Notes on an antibody for a pectinesterase inhibitor 12-like protein

The target has just one tryptophan, and it lies in the patch this antibody covers, among helices that also present a run of acidic side chains and a small proline-glycine turn. The protein is the pectinesterase inhibitor 12-like protein from Typha, possibly one domain of it; the family is known for restraining enzymes that modify pectin in plant cell walls. The binder is an antibody Fv, with a heavy chain (HC) and a light chain (LC), each numbered straight along its sequence. Structures and verdicts here are all computed; nobody has measured an affinity.

Target: MTRAKSEVRKILKAETMNHYVKSCLETCRNLYSDCISTLADSIKAIKSGRYEDAKIWISSAVDAPGTCEDGFKEGSLKSPLTKDNGALFNLTAIALAVTSLL

Starting binder, the first baseline: VH: QVQLVQSGAEVKKPGASVKVSCKASGYSYRWRQLSWVRQAPGQGIEWMGWIWMNIGITNYAQKVQGRVTMTTDRSTSTAYMDLRSLRSDDTAVYYCARLLLYALPGSGSGDRGFVWGQGTTVTVSS VL: DVVMTQSPLSLPVTLGQPASISCRSSQSLVYSRGYNFLNWFQQRPGQSPRRLIYKVSNRASGVPDRFSGSGSGTDFTLKISRVEAEDVGFYYCMQTLKLPLTFGGGTKVEIK

Computed backbone of the complex, before any changes:
Amino acid sequence: MTRAKSEVRKILKAETMNHYVKSCLETCRNLYSDCISTLADSIKAIKSGRYEDAKIWISSAVDAPGTCEDGFKEGSLKSPLTKDNGALFNLTAIALAVTSLL
Amino acid sequence: QVQLVQSGAEVKKPGASVKVSCKASGYSYRWRQLSWVRQAPGQGIEWMGWIWMNIGITNYAQKVQGRVTMTTDRSTSTAYMDLRSLRSDDTAVYYCARLLLYALPGSGSGDRGFVWGQGTTVTVSS
Amino acid sequence: DVVMTQSPLSLPVTLGQPASISCRSSQSLVYSRGYNFLNWFQQRPGQSPRRLIYKVSNRASGVPDRFSGSGSGTDFTLKISRVEAEDVGFYYCMQTLKLPLTFGGGTKVEIK
């Protein structure tokens, strides 16, 4: 009885985590897709001299990895994407810094 | 819960400066921007600028360019907005705000990518 | 700067009836792939603002489905299909396509 009740509670918690984790991963996938598109548009803006447009669009991309991580933190979960999000943040932050000098 | 807690009200004379603090709690702001906005009595909301907490990059609105400095102290998760050469039309409620460009997944308490501090009233009078 | 113009400035509405708020930008908010970076947020009396809508029509987490956003280019609309007492307060549009970030002048929704 007690062991069975314990196993049921573990299963229910795992199912809840799976649903929320899936939601977080889908959110991150959408953020990454938007990030790729936004950076491509930023390159076009820079080539045409629209530096202020590029700044806010790159800023949107810088915001994406943190938004992905925060979804996991809101659910008290360890993100499986922290290393990738860290790398993405560093690259987009460099892009923002360079663009801010233009 | 993400919270932004600001310093208290200030009364200043024209020509002085004011420094408003905004302490972030709830979780890390290292990868985040924090905006400063203000609302003068009976007026709309005006964005003053933002700062990226981890890297210190800022963008200021042209209206306040040259008079504003935004800084952070990462060890305390606190942002600061310093506005110099105050004029009577700087009288306003000043807010720090987390204005993420994307929504976060829900956890039951609404969109935590959009959070404002309680406001800091700055009155500039002779 | 992108000027955001809201109308009406005051919107008295009967409980259970629809409400509609307009926001017009001085410049197109169309992104290169047709996206518009237009947000709506609500400030209830005595409370901090909350986001209702991002990217024109996407409801933020925890926002009831009676709220909807529409529009493209320079003309955008926030609709409340059936106004409830808790919907009293100020509503603002905000554009995030260009710096500086700019806001509409606000619309006060009140029960008549």

Evaluated HC R32K with LC Y35L/K55R. This mutant is predicted to bind about as strongly as the baseline, which stays. HC R32, in CDR1, bonds through its side chain to the backbone of target D63 and G66, to T67, and to the acids D63 and D70. Lysine keeps only the D70 salt bridge. LC K55 (CDR2) loses its salt bridge to target D34 on becoming arginine, and LC Y35 (CDR1) had only a slight contact there to lose. Lysine's retained positive charge may soften the damage, though the contacts alone don't explain a tie.

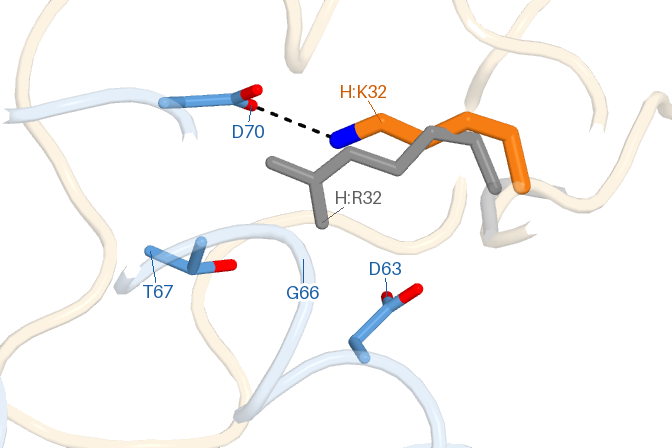
HC R32K, with target residues D63, G66, T67 and D70; the old side chain is gray, the new one orange and the target blue. These views use one predicted model apiece and draw its polar contacts as dashes; the text follows the consensus of the predictions, so the two can differ.

The binder is changed by HC Y27H/A103P/S107N. What follows for predicted binding is no clear net effect, so the baseline stays. H27 (CDR1) now rests against target K73, where the tyrosine had no steady partner. In CDR3, P103 loses faint contacts with T27 and T67, and N107 only grazes E74, which the serine hydrogen-bonded. The changes are small and pull both ways, which may be why they cancel.

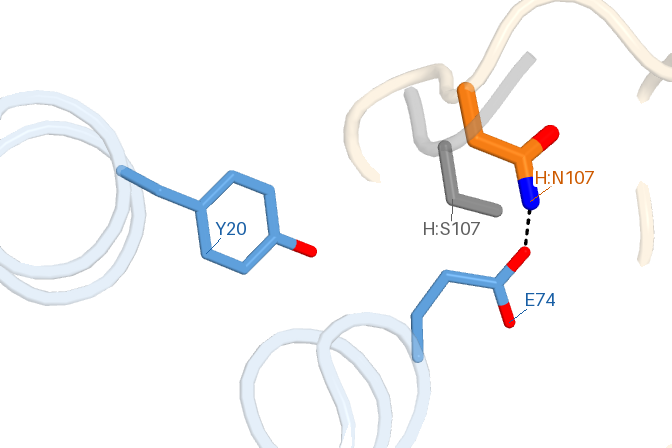
HC S107N, shown with target residues Y20 and E74.

The HC S28T/P105S with LC R33N variant: a keeper, predicted to bind the target better, and the new baseline. T28 (CDR1) hydrogen-bonds to target D70, where the serine only brushed K73. S105 (CDR3) gives up the proline's packing on C24, T27 and G71, while LC N33 (CDR1) gives up a salt bridge to D41. Elsewhere, HC S109 gains a hydrogen bond to T27 and HC Y102 reaches S60. The new polar contacts plausibly outweigh the losses, but no single substitution can be credited.

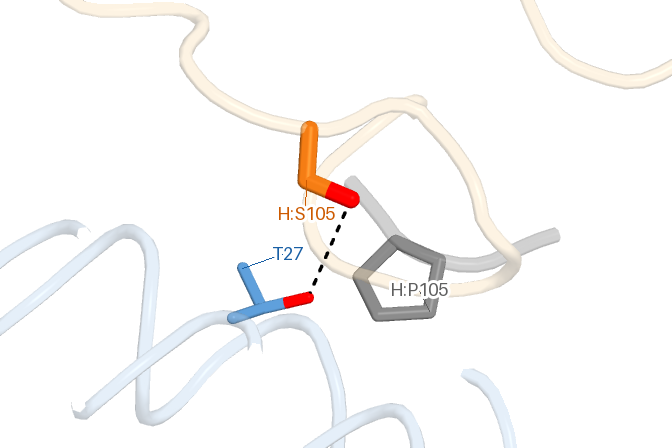
HC P105S near target T27, with the old binder laid onto the new pose.

If HC T28R/L101Y/G108V is tested, it should come out roughly level with the baseline, going by the prediction; the baseline stays. R28 loses the bond to target D70 and sits near K73, a like charge. In CDR3, Y101 trades S59 and S60 for T67, and V108 finds L31, where the glycine only skimmed Y20 and E74. HC S109 also loses its bond to T27. The fresh nonpolar contact at L31 may offset some of this.

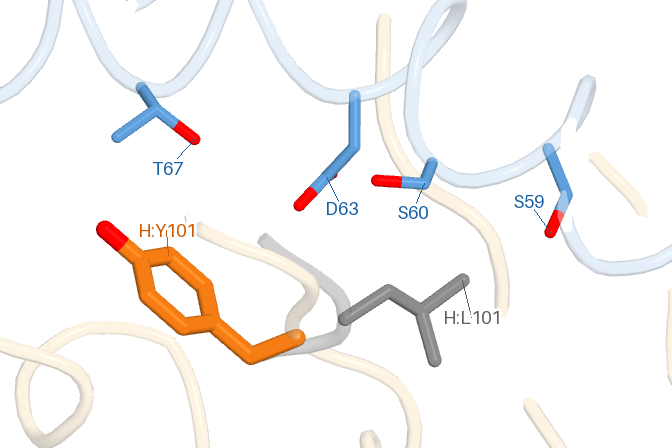
HC L101Y, with target residues S59, S60, D63 and T67.

Predicted binding after HC W31R/W50F/I57A with LC L97Y is far worse than that of the baseline, which stays. In the baseline, W31 (CDR1) covers target P65, G66, E69, N85, G86 and F89. W50 and I57, both CDR2, cover S59 and the L96/A97 pair, and LC L97 (CDR3) lightly meets I56 and W57. The mutant's modelled pose is too uncertain to read contacts from. Losing W31's broad aromatic surface is a likely contributor, but four substitutions changed together.

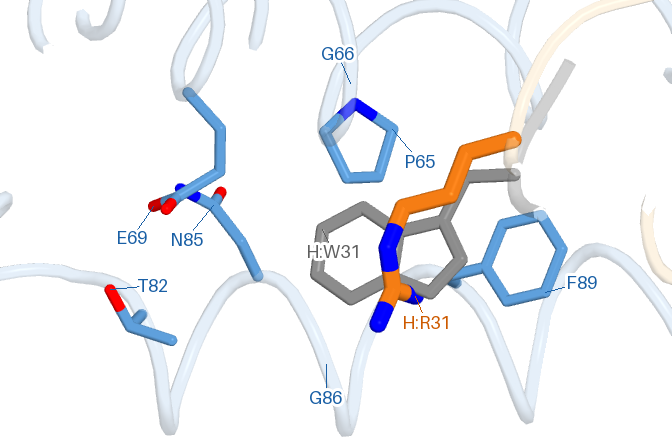
HC W31R, with target residues P65, G66, E69, T82, N85, G86 and F89.

Evaluated HC I55M/L100I/Y102F/S109K. This mutant is predicted to bind more strongly than the baseline and replaces it. M55 (CDR2) stays on target A93. In CDR3, I100 loses faint contacts with D63 and T67, and F102 leaves L31 and D34 for W57 while keeping S60. K109 spreads over Y20, S23, C24 and T27 and hydrogen-bonds to S23, where the serine had touched only C24 and T27. That longer side chain's extra reach is a plausible source of the gain, though it isn't isolated.

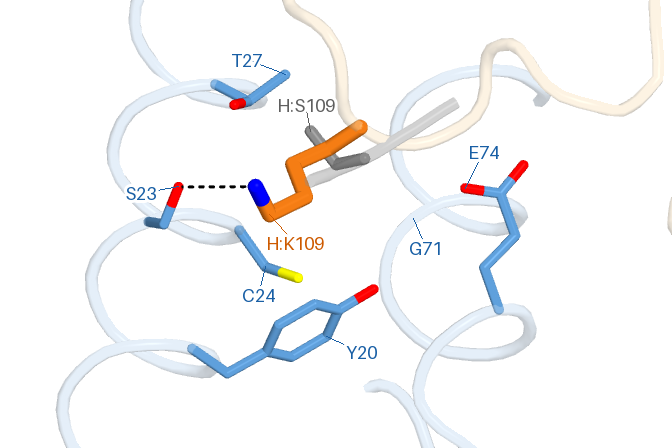
HC S109K, with target residues Y20, S23, C24, T27, G71 and E74.

The binder is changed by HC L104K/G110S with LC L97F. What follows for predicted binding is impairment, and the baseline stays. K104 (CDR3) makes new contacts, lying against target D34 and hydrogen-bonding to S37, where the leucine only skimmed L31. S110 loses the glycine's backbone hydrogen bond to E74, and LC F97 touches I56 and W57 as lightly as before. HC K109 also slips off Y20 and C24. Those losses may cost more than K104 gains.

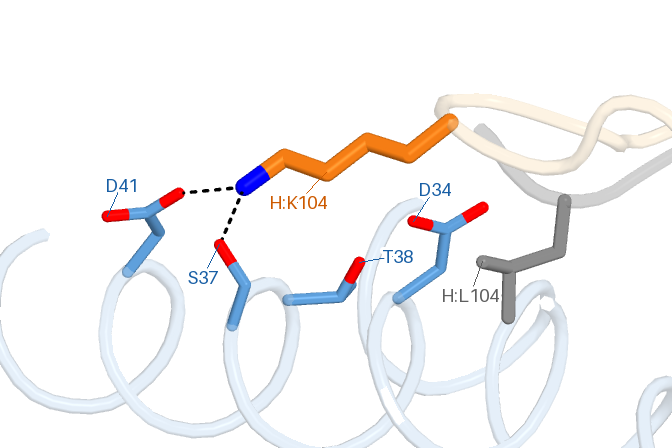
HC L104K, with target residues D34, S37, T38 and D41 and the old binder laid onto the new pose.

The HC Y27W/R32G with LC Y31V variant: a drop, predicted to bind the target far worse. The baseline stays. Here Y27 lies along target D70, K73 and E74, R32 has its full set of bonds to D63, G66, T67 and D70, and LC Y31 hydrogen-bonds to D41 while covering W57. The new pose can't be trusted for contacts. Glycine has no side chain to replace the arginine's charge, a probable part of the failure, though all three sites changed.

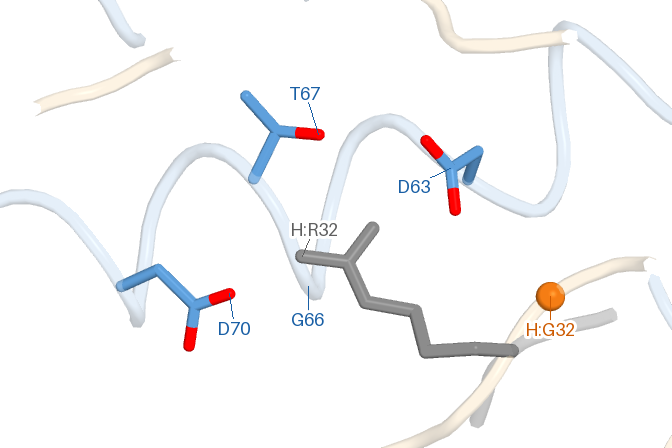
HC R32G, with target residues D63, G66, T67 and D70.

If HC W52F/R98T/F102I/G110W is tested, it should come out far behind the baseline, according to the prediction, and the baseline stays. F52 (CDR2) keeps the tryptophan's neighbors, target S59, V62 and L96. In CDR3, T98 loses the salt bridge to D70, I102 loses W57 and S60, and W110 drops the backbone bond to E74 but covers Y20, C24, T27 and G71. The lost charge pairing at 98 may weigh heavily; the added tryptophan contact evidently doesn't rescue the mutant.

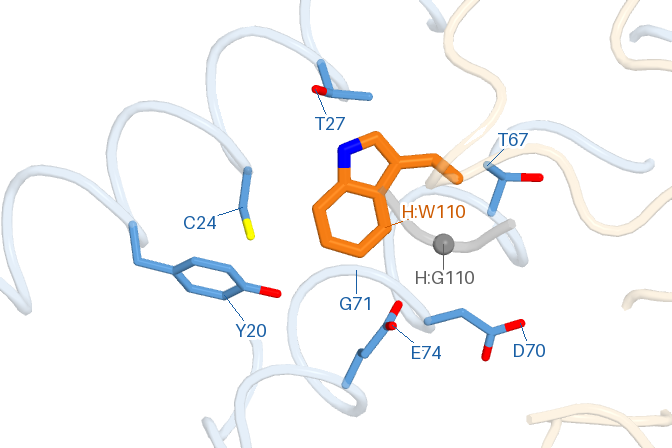
HC G110W, with target residues Y20, C24, T27, T67, D70, G71 and E74.

Predicted binding after HC R32H/A103I/G110V is worse than that of the baseline, which stays. H32 holds on to target G66 and a hydrogen bond to D70 but loses the salt bridges to D63 and D70. I103 merely grazes D34, T38, W57 and S60. V110 meets T67 but gives up the backbone bond to E74, and K109 again leaves Y20 and C24. Histidine's shorter reach and weaker charge probably contribute, alongside whatever the other two changes do.

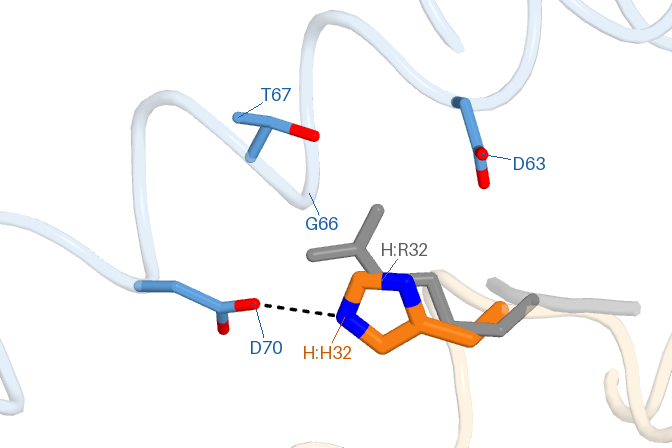
HC R32H, with target residues D63, G66, T67 and D70.

Evaluated HC R32G/N59E/R98N. This mutant is predicted to bind far more weakly than the baseline, which stays. G32 barely reaches target D63, and N98 loses the salt bridge to D70. E59 (CDR2) pairs with K55 but also sits near E52, another negative charge. W31 loses its contact with P65 as well. Removing two positive charges that face acids is the likeliest reason, though the mutant can't separate them.

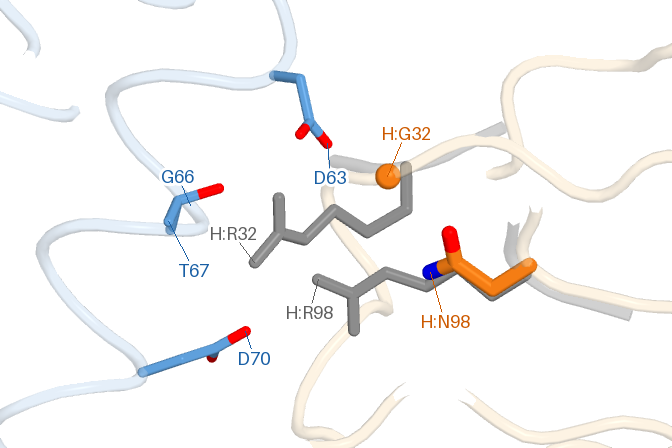
HC R32G and R98N, with target residues D63, G66, T67 and D70.

The binder is changed by HC W52I/F102A/A103I. What follows for predicted binding is enhancement, and this mutant becomes the baseline. I52 leaves target S59 and V62 but keeps L96 and adds F89. A102 gives up W57 and S60, yet its backbone now hydrogen-bonds to D63 and it sits against D63 and A64. I103 still makes only faint contacts. W50 also gains K55 and L96, and M55 gains F89. Smaller side chains may let the loops settle closer, but which substitution matters most is unknown.

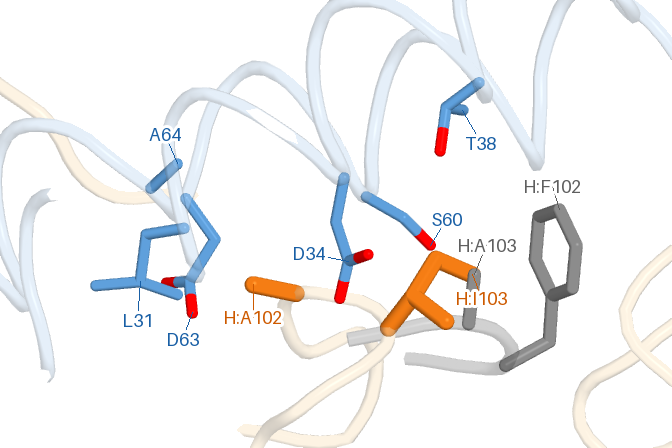
HC F102A and A103I, with target residues L31, D34, T38, S60, D63 and A64 and the old binder laid onto the new pose.

The HC Y27N/I100T/I103E variant: a drop, predicted to bind the target worse, so the baseline stays. I100 now packs against target I56, S59 and S60, and T100 only brushes D63. E103 loses the isoleucine's light contacts with D34, T38 and S60, while N27 changes little. The A102 backbone bond and the R98 salt bridge, both to D63, disappear too. Swapping a greasy side chain for a smaller polar one at 100 plausibly hurts, as may an acid placed near D34.

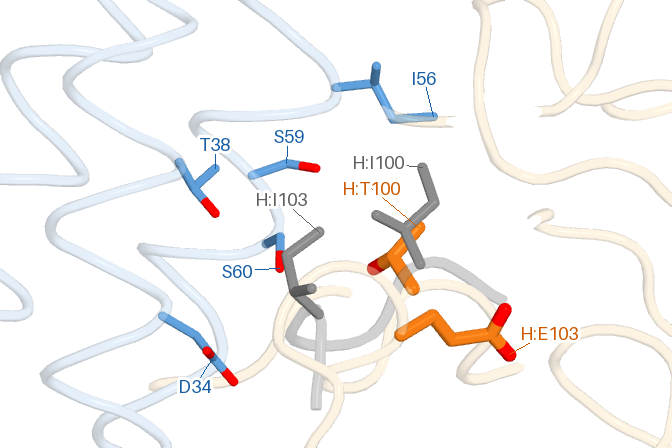
HC I100T and I103E, with target residues D34, T38, I56, S59 and S60.

If HC R98S/L104Y with LC S32R/L101S is tested, it should come out far behind the baseline, by prediction, and the baseline stays. S98 loses the salt bridge to target D63. Y104 leaves N30 and D34 and only grazes S60. LC R32 (CDR1) does gain a salt bridge to D41, which the serine hydrogen-bonded, while LC S101 (CDR3) still just touches I56. The missing charge at HC 98 is a reasonable suspect, not a proven one.

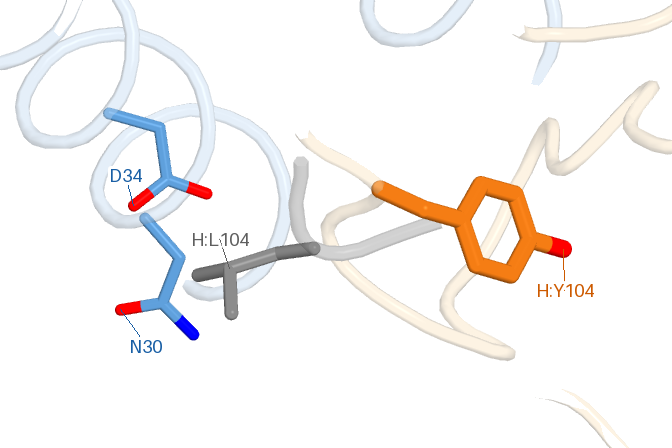
HC L104Y, with target residues N30 and D34.

Predicted binding after HC I52V with LC K98W/L99V is far worse than that of the baseline, which stays. V52 keeps target F89 but loses L96. In LC CDR3, W98 still lies on D53 and adds W57 but can't form the lysine's salt bridge to D53, and V99 keeps I56 while losing K55. Trimmed nonpolar contacts and a lost charge pair both fit the drop, though its size is more than these contacts clearly explain.

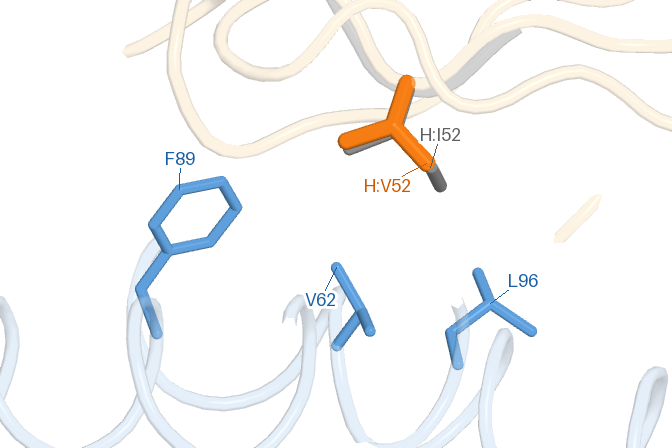
HC I52V, with target residues V62, F89 and L96.

The overall best is therefore the HC W52I/F102A/A103I mutant, built on the two earlier gains. It is predicted to bind far better than the starting binder.

Final binder: VH: QVQLVQSGAEVKKPGASVKVSCKASGYTYRWRQLSWVRQAPGQGIEWMGWIIMNMGITNYAQKVQGRVTMTTDRSTSTAYMDLRSLRSDDTAVYYCARLILAILSGSGKGDRGFVWGQGTTVTVSS VL: DVVMTQSPLSLPVTLGQPASISCRSSQSLVYSNGYNFLNWFQQRPGQSPRRLIYKVSNRASGVPDRFSGSGSGTDFTLKISRVEAEDVGFYYCMQTLKLPLTFGGGTKVEIK

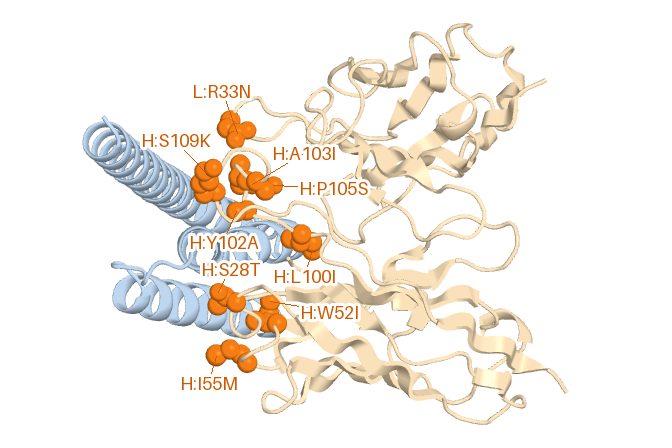
The whole final complex, target pale blue and binder pale orange, with side chains that differ from the start as orange spheres.

What does this target want, then? The predictions favor positive side chains facing its acids. HC R32 serves D63 and D70: lysine there came along with a tie, histidine with a loss, and glycine with two large losses. HC R98 serves the same acids, and every mutant that replaced it with a small uncharged residue fell far behind, always with other changes present. LC K98 facing D53 fits the pattern, on one mixed test.

Next comes nonpolar surface. HC W31 covers the P65/G66 turn and F89, and W50, I52, M55 and I57 line the stretch from I56 to A97. Position 52 doesn't demand an aromatic, since isoleucine sits in the best design. HC I100 against I56 is worth keeping nonpolar, and so, more tentatively, is L104, whose lysine and tyrosine versions both sat in losing mutants. HC K109 suits the Y20 to T27 helix face.

The predictions advise against stripping charge from HC 32 or 98, putting an acid at HC 103 near D34, or replacing HC G110, whose serine, tryptophan and valine versions all lost, though never alone. New contacts by themselves are no guarantee: several losing mutants gained some. Single substitutions would be the cleanest way to settle what these combinations leave open.